# Side-chain requirements of a nanobody against an Rrf2 family regulator

The site considered here mixes small nonpolar side chains and exposed backbone with charged and amide groups. A binder has to cover the former while accommodating polar groups that would otherwise be surrounded by water. The target is an Rrf2 family transcriptional regulator from a Chloroflexota bacterium, possibly one domain of the full protein. All structures and effects on binding are computed predictions, and none is measured.

Target sequence: MLSRRADYGVRAMLDVALQSPTNRLVVAEIAERQSIPAHFLAKIVPRLARAGLLQTSLGASGGVTLAVPADQITLLQIIEAIDGPLTLNLCSIDPIQCHQSKDCVLLDVWCNAQTKLNETLAQTRLVDLVAHQRRVASENKS

Starting nanobody: EVQLVESGGGVVQPGGSLRLSCVASRIIYRLGIVAWYRQTPGNQRDWLATIFSDDSTTYADSVKGRFTVSRDNAKNTVYLQMNSLRPEDTALYYCRDLWRGYWGQGTLVTVSS

Here is the predicted structure of the unmutated complex.
């Protein structure tokens, strides 16, 4: 299941991408717009920044912007920056702990399922989510 | 406890190339999401590039086109290929596994004629 932090991180990244690539956004305003508890966002933003997905600055002109264009950011990157590898079970990410289960009949099933999950999330770019959100907003107003 | 170990630094002339390596201190630890940084004395560490678990990459504008990050899963190693080096690239270079957060001691790159 997608963690609460990862969900909030995706919503935060979408908010930053929607508002403008050149404007620095105040973190508190992102939290308010997306209904994200401030304590979660305080932990999420540094993880996104250290992964090179957000750029942060301090001071009166401080805030956050995207570190790279939205077409170079995937949903998988955001989730992994926050929670680390998204995995269905331990054996698919640490074969050594499952060393005695080397002949486990389920390992191939879990590895295949993990691959498809990662492919689905890697195919979803932040720019695509922005475009979809803007279409929905335009259709609701017309 | 997992430390990352950088290697491959050295002295090179402007326009030259170097390849840095990043490995985990424990063989069992598989590198996941790895980022490269550099630091000059008295300054913060600057983010340069990240390689994600699916081998997708992001780069800071200052190095895009000159630096390439890659992974060799068989050797459990992440590389930073640095081309067209300039004197301003002189720094202590670090890799960091973003899942565990540990820093190594870094590897020094000096670009001078």
């Amino acid at each position: 299941m997608l963690s609460r932090r990862a969900d909030y991180g995706v919503r935060a990244m979408l908010d930053v991408a929607l508002q403008s690539p050149t404007n620095r956004l105040v973190v508190a305003e992102i939290a308010e717009r997306q209904s994200i508890p401030a304590h979660f966002l305080a932990k999420i933003v540094p993880r996104l920044a250290r992964a090179g997905l957000l750029q942060t600055s301090l001071g009166a002109s401080g805030g956050v912007t995207l570190a790279v264009p939205a077409d170079q950011i995937t949903l998988l990157q955001i989730i992994e920056a926050i929670d680390g590898p998204l995995t269905l079970n331990l054996c698919s990410i640490d074969p050594i702990q499952c060393h005695q289960s080397k002949d486990c009949v389920l390992l191939d099933v879990w590895c295949n399922a993990q691959t498809k999950l990662n492919e689905t999330l890697a195919q979803t770019r932040l720019v695509d989510l922005v475009a979809h959100q803007r279409r929905v907003a335009s259709e609701n107003k017309s | 406890e997992v430390q990352l170990v950088e290697s491959g630094g050295g002295v090179v002339q402007p326009g030259g190339s170097l390849r840095l390596s990043c490995v985990a201190s424990r063989i069992i630890y598989r590198l996941g999401i790895v980022a490269w940084y550099r630091q000059t004395p008295g300054n913060q560490r600057d983010w340069l590039a990240t390689i994600f678990s699916d081998d997708s990459t992001t780069y800071a504008d200052s190095v895009k086109g000159r630096f390439t990050v890659s992974r060799d899963n068989a050797k459990n190693t992440v590389y930073l290929q640095m081309n067209s080096l300039r004197p301003e690239d002189t720094a202590l270079y670090y890799c960091r596994d973003l899942w565990r957060g540990y820093w190594g001691q870094g590897t020094l790159v000096t670009v001078s004629s």

Numbering is sequential along each chain and follows no antibody scheme. Each variant is made from, and compared with, the best design so far, called the working design.

## The binding loops around target Glu80

In the starting model, the nanobody's CDR1 and CDR2 meet the helix carrying target Gln77 and Glu80, while its framework and CDR3 meet the stretch from Arg50 to Gly52.

The replacement R100E reverses the charge of binder Arg100, a CDR3 residue with no stable target contact. The variant scores level with the starting design and is not retained. Glu100 also stays clear of the target, and new packing between binder Trp47 and target Val68 brings no evident benefit.

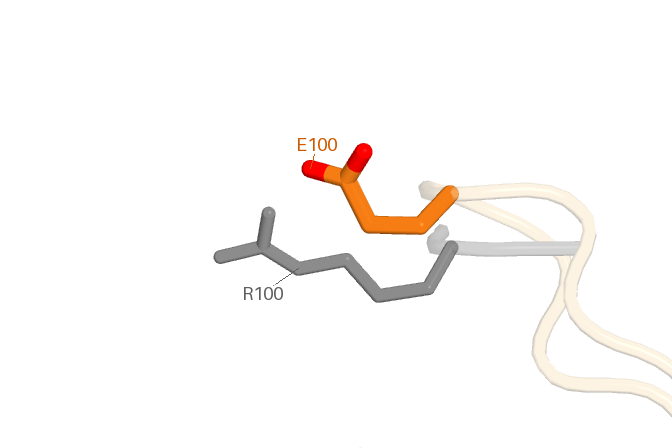
R100E is shown with the old side chain in gray and the new in orange; target residues, blue in the close-ups, are here too distant to be drawn. Here and below, any dashes link polar atoms that lie close in one sampled model; only those that persist from model to model count as bonds in the text.

In CDR1, binder Ile33 rests against target Glu80, and I33R puts a long, positively charged side chain in its place. This variant scores far below the working design and has no reliable binding pose. Although arginine can pair with glutamate, the cost of burying its charge near target Ala51 and Ala81 may outweigh that attraction.

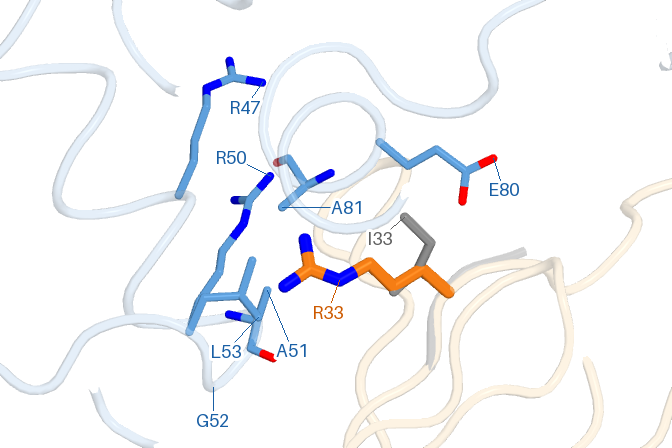
I33R is laid onto the earlier design's pose, near target Arg50, Ala51, Glu80 and Ala81.

S53P substitutes proline for the CDR2 serine that hydrogen-bonds to target Glu80. The result scores far below the working design, with the nanobody's placement left uncertain. Proline has neither a hydroxyl nor a backbone NH to offer a carboxylate, and its ring may also distort the loop.

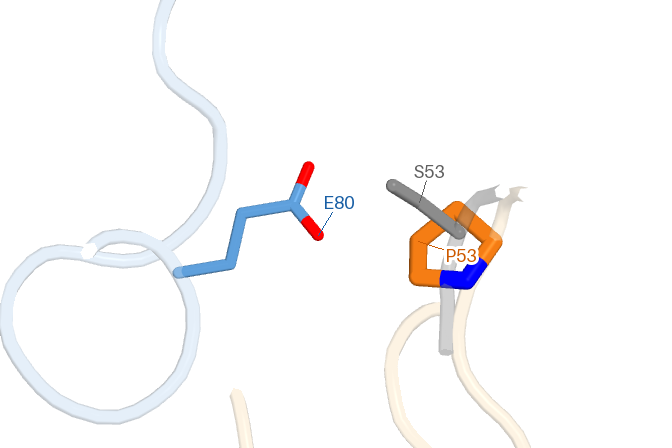
S53P is shown beside target Glu80.

The neighboring binder residue, Phe52, lies against target Ala51, Leu53 and Gln77. With F52R, the design scores far below its parent, and no dependable complex emerges. A flexible, charged side chain is probably a poor substitute for a ring on this largely nonpolar patch.

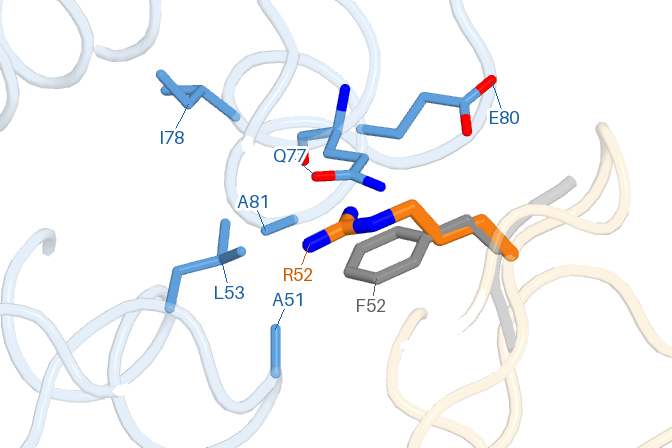
F52R is superimposed on the earlier design's pose, with target Ala51, Leu53, Gln77 and Glu80 among the residues drawn.

I33F exchanges the binder's isoleucine beside target Glu80 for an aromatic ring. It scores above the starting design and becomes the working design. Phe33 keeps the Glu80 contact and extends to target Ala51 and Ala81, while binder Trp47 picks up target Val68. A nonpolar side chain without isoleucine's branch next to the backbone may fit this space better, although the added contacts need not be the cause.

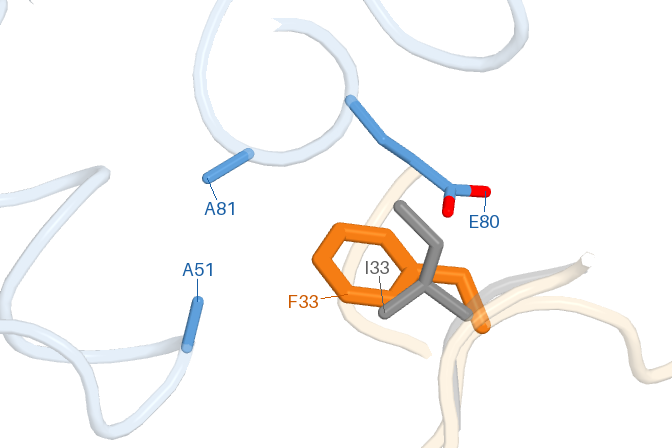
I33F is shown with target Ala51, Glu80 and Ala81.

## CDR3 and CDR2 around target Arg50 to Leu53

R100E is next made in the Phe33 background, where binder Arg100 still has no persistent partner on the target. Here the variant scores above the working design, and Glu100 is carried forward. It forms no stable contact, and binder Trp99 loses its packing against target Asp83 and Gly84, so the contacts do not explain the gain. Less positive charge near target Arg50 could help, but the earlier neutral result suggests that any such effect depends on the background.

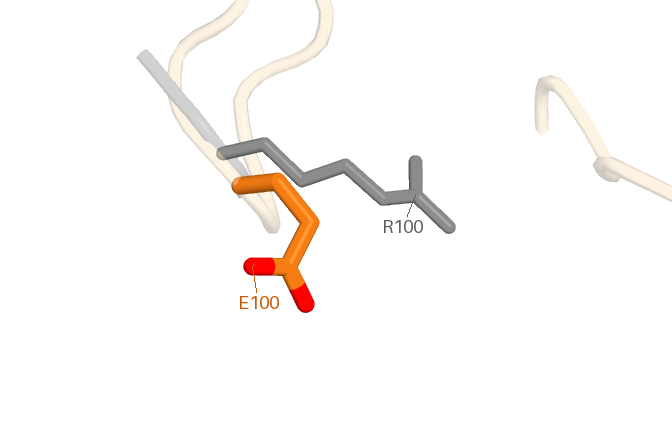
R100E is shown with no target residue near enough to be drawn.

Binder Thr50, in CDR2, sits against target Ala51 and hydrogen-bonds to its backbone. T50H introduces an imidazole ring there and scores far below the working design. The pose is no longer well defined, plausibly because histidine is too bulky to take threonine's place so close to the target's main chain.

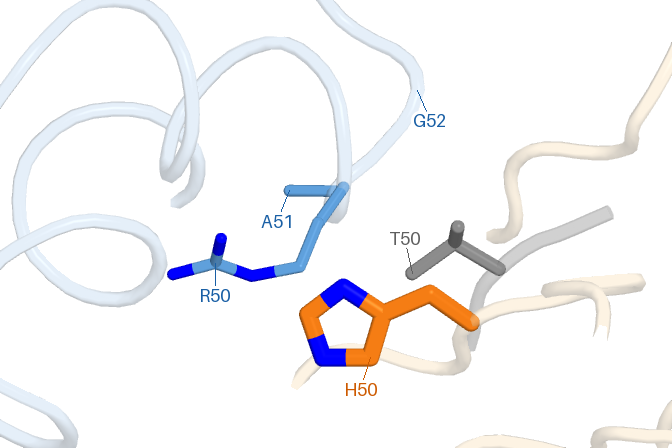
T50H is shown with target Arg50, Ala51 and Gly52.

L98I moves a methyl branch in binder Leu98, which contacts target Arg50 and Ala51 and hydrogen-bonds to Arg50 through its own backbone. The variant scores below the working design. Ile98 preserves these interactions, and packing appears between binder Arg96 and target Arg50 and between binder Trp99 and target Gly84. However, binder Ser53 loses a backbone hydrogen bond to target Glu80. The altered branching may shift the nanobody enough to disturb CDR2 and press like charges together.

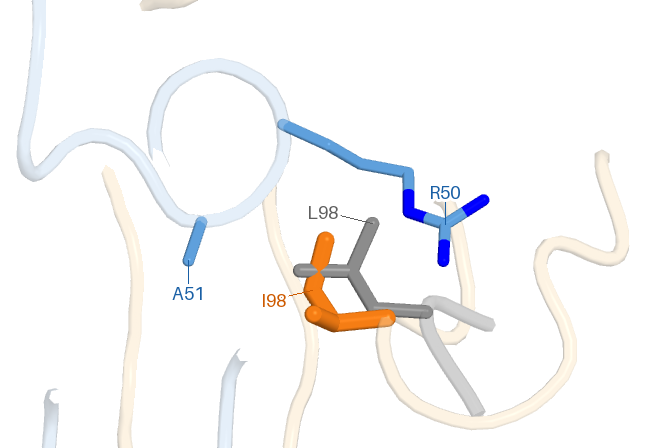
L98I is shown next to target Arg50 and Ala51.

F52I places a branched aliphatic side chain where the binder's ring covers target Ala51, Leu53 and Gln77. It scores far below the working design and cannot be placed on the target with confidence. Nonpolar character alone appears insufficient at this position.

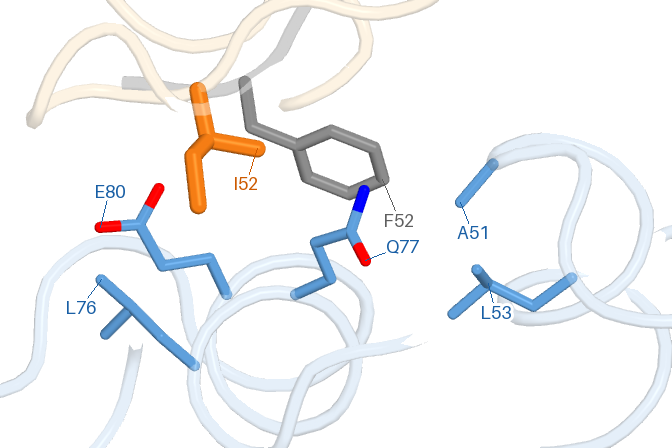
F52I is shown among target Ala51, Leu53, Leu76, Gln77 and Glu80.

## The CDR2 flank at target Val68

Binder Thr58 leans on target Val68, and T58I replaces its hydroxyl with an ethyl group. Scoring above the working design, this variant takes its place. Ile58 retains Val68 and also reaches target Gly52. The likely benefit is fuller nonpolar coverage of the valine and of the backbone that glycine leaves exposed.

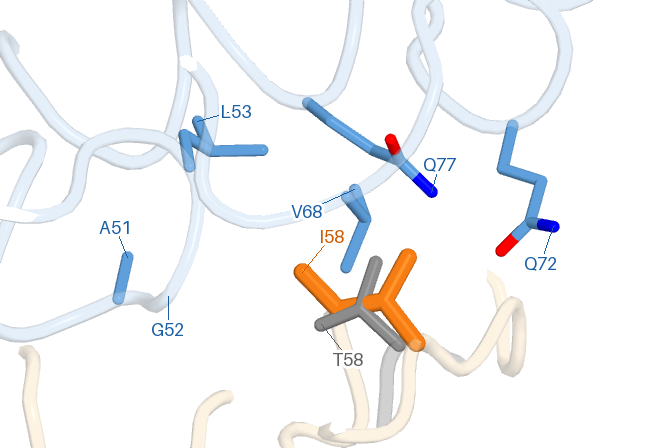
T58I is shown with nearby target residues, including Gly52, Leu53, Val68 and Gln72.

Y59K changes the adjacent binder tyrosine, which only grazes target Val68. The variant scores about the same as the working design, so Tyr59 stays. Lys59 is similarly peripheral, and the hydrogen bond from binder Lys64 to target Gln72 disappears. Neither that bond nor the tyrosine ring seems to contribute much.

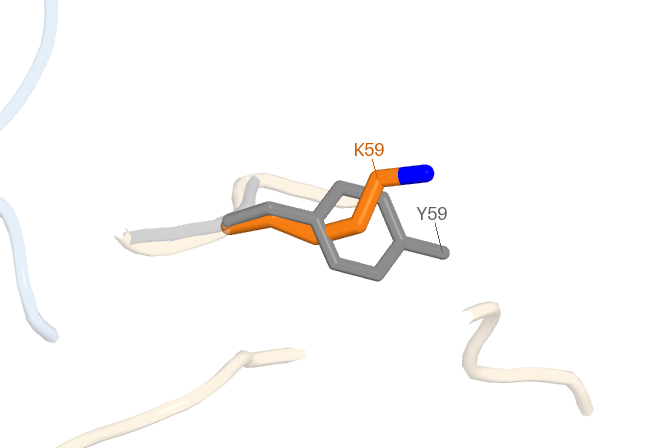
Y59K is shown without target residues, none being close enough to draw.

## CDR3 and CDR1 between target Arg50 and Pro85

Binder Trp99 now hydrogen-bonds to target Glu80 and rests on Pro85. W99L scores on a par with the working design and is not adopted. Leu99 makes only glancing contact with target Arg50, Gly84 and Pro85, suggesting that the tryptophan's interactions matter less than their appearance implies.

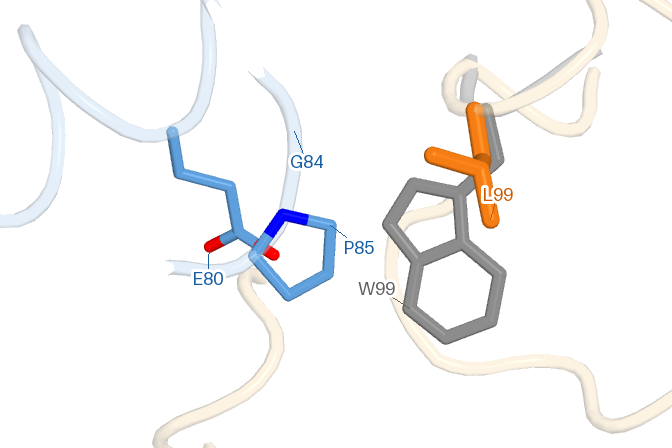
W99L is shown with target Glu80, Gly84 and Pro85.

F33K puts lysine in place of the binder ring that spans target Ala51, Glu80 and Ala81. The variant scores far below the working design and yields no trustworthy pose. Together with the arginine result, this suggests that the position behaves as a nonpolar site despite the nearby glutamate.

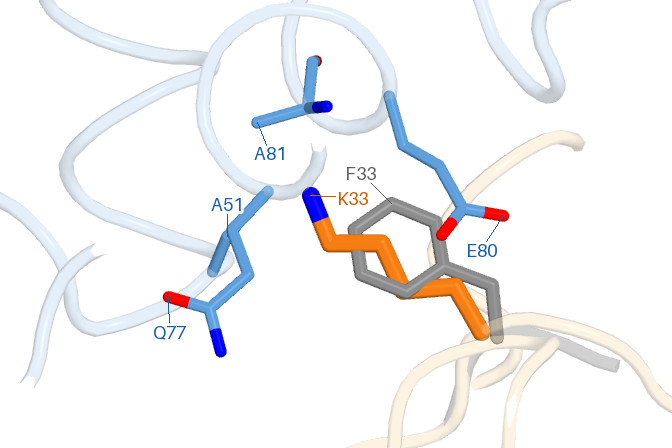
F33K is overlaid on the earlier design's pose, with target Ala51, Gln77, Glu80 and Ala81.

F33W enlarges the same ring over the same target residues. This replacement scores below the working design. Trp33 still touches target Ala51, Glu80 and Ala81, while binder Arg96 comes to rest against target Arg50. The indole finds no additional partner, and its bulk may push the interface into a less favorable arrangement.

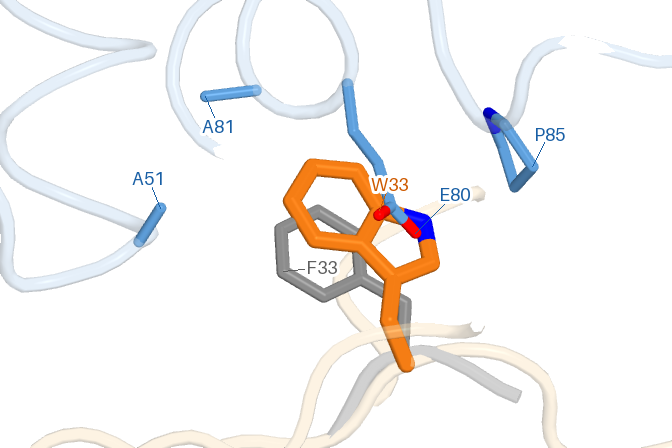
F33W is shown against target Ala51, Glu80, Ala81 and Pro85.

G101S adds a small polar side chain at binder Gly101, which just brushes target Arg50. The variant scores level with the working design, which keeps its glycine. Ser101 remains at the margin, where there seems to be room for it, and added packing of binder Phe52 against target Glu80 makes no evident difference.

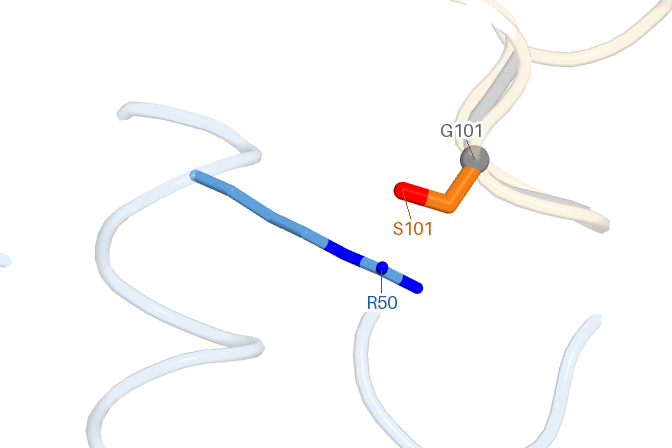
G101S is shown near target Arg50.

## The patch formed by target Leu53, Gln77 and Ala81

In the working design, binder Phe52 covers target Leu53 and Gln77. F52T, which introduces a small hydroxyl-bearing side chain, scores below that design. Thr52 reaches only Gln77. Target Glu80 loses its hydrogen bonds to binder Trp99 and the Ser53 backbone, and binder Phe33 leaves target Ala51, although Trp99 gains target Gly84. The ring at position 52 may therefore both cover Leu53 and help seat its neighbors.

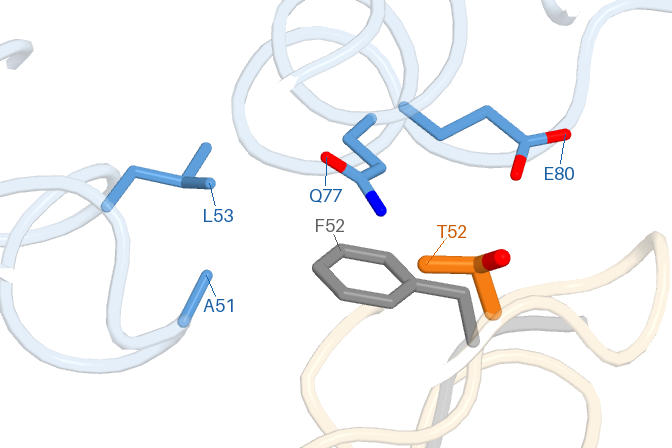
F52T is shown with target Ala51, Leu53, Gln77 and Glu80.

F52L instead presents leucine where the binder's ring meets target Leu53 and Gln77, and it scores far below the working design. Leu52 keeps only Gln77, and the backbone bond from binder Ser53 to target Glu80 is again lost. Binder Phe33 trades target Ala51 and Ala81 for Gly84 and Pro85, while binder Thr50 gains packing against Ala51. Phenylalanine's flat shape seems to matter more than hydrophobicity, since the smaller, more polar threonine is less damaging than leucine.

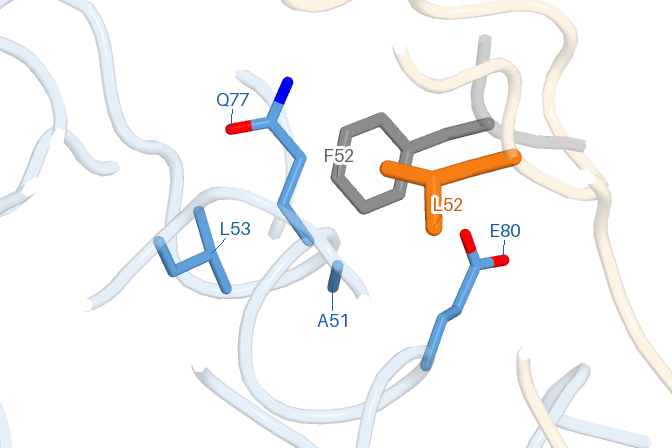
F52L is shown facing target Ala51, Leu53, Gln77 and Glu80.

F33L replaces the binder ring lying on target Ala51, Glu80 and Ala81 with leucine. The variant scores about even with the working design, and Phe33 is kept. Leu33 touches only Glu80, while binder Trp99 gains target Gly84 and loses its hydrogen bond to Glu80. Aromaticity and the alanine contacts thus appear dispensable. Leucine and phenylalanine are both nonpolar and branch farther from the backbone than isoleucine, which may be the feature that counts.

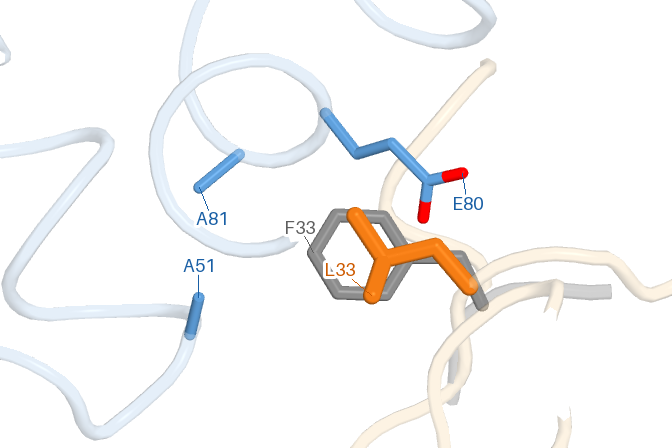
F33L is shown beside target Ala51, Glu80 and Ala81.

## The interface as a whole

The best design carries I33F, T58I and R100E. It scores far above the starting nanobody, and its interface is predicted with confidence.

Final sequence: EVQLVESGGGVVQPGGSLRLSCVASRIIYRLGFVAWYRQTPGNQRDWLATIFSDDSTIYADSVKGRFTVSRDNAKNTVYLQMNSLRPEDTALYYCRDLWEGYWGQGTLVTVSS

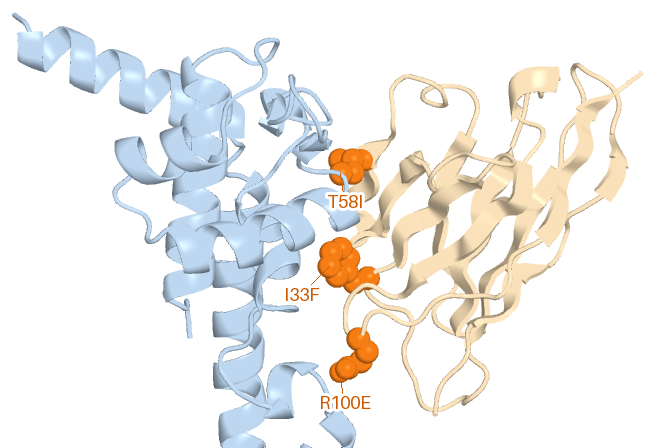
The final complex is shown with the target in pale blue, the binder in pale orange and the side chains that differ from the start as orange spheres.

The predictions favor closely fitted nonpolar side chains flanked by small hydrogen-bonding ones. Binder position 52 prefers phenylalanine over target Leu53 and Gln77 to every alternative tried. Position 33 suits phenylalanine or leucine, position 58 favors isoleucine over threonine against target Gly52 and Val68, and position 98 favors leucine over isoleucine beside target Arg50 and Ala51. Binder Thr50 and Ser53, which bond to the target's Ala51 backbone and Glu80 respectively, are best kept, although each is tested with only one drastic replacement.

Binder positions 59, 99 and 101 tolerate the changes tried, and glutamate at position 100 is favored once Phe33 is present, without steady contact with the target. The predictions argue against positive charge at positions 33 and 52 despite the proximity of target Glu80, and against tryptophan at 33, histidine at 50, proline at 53 and loss of the ring at 52.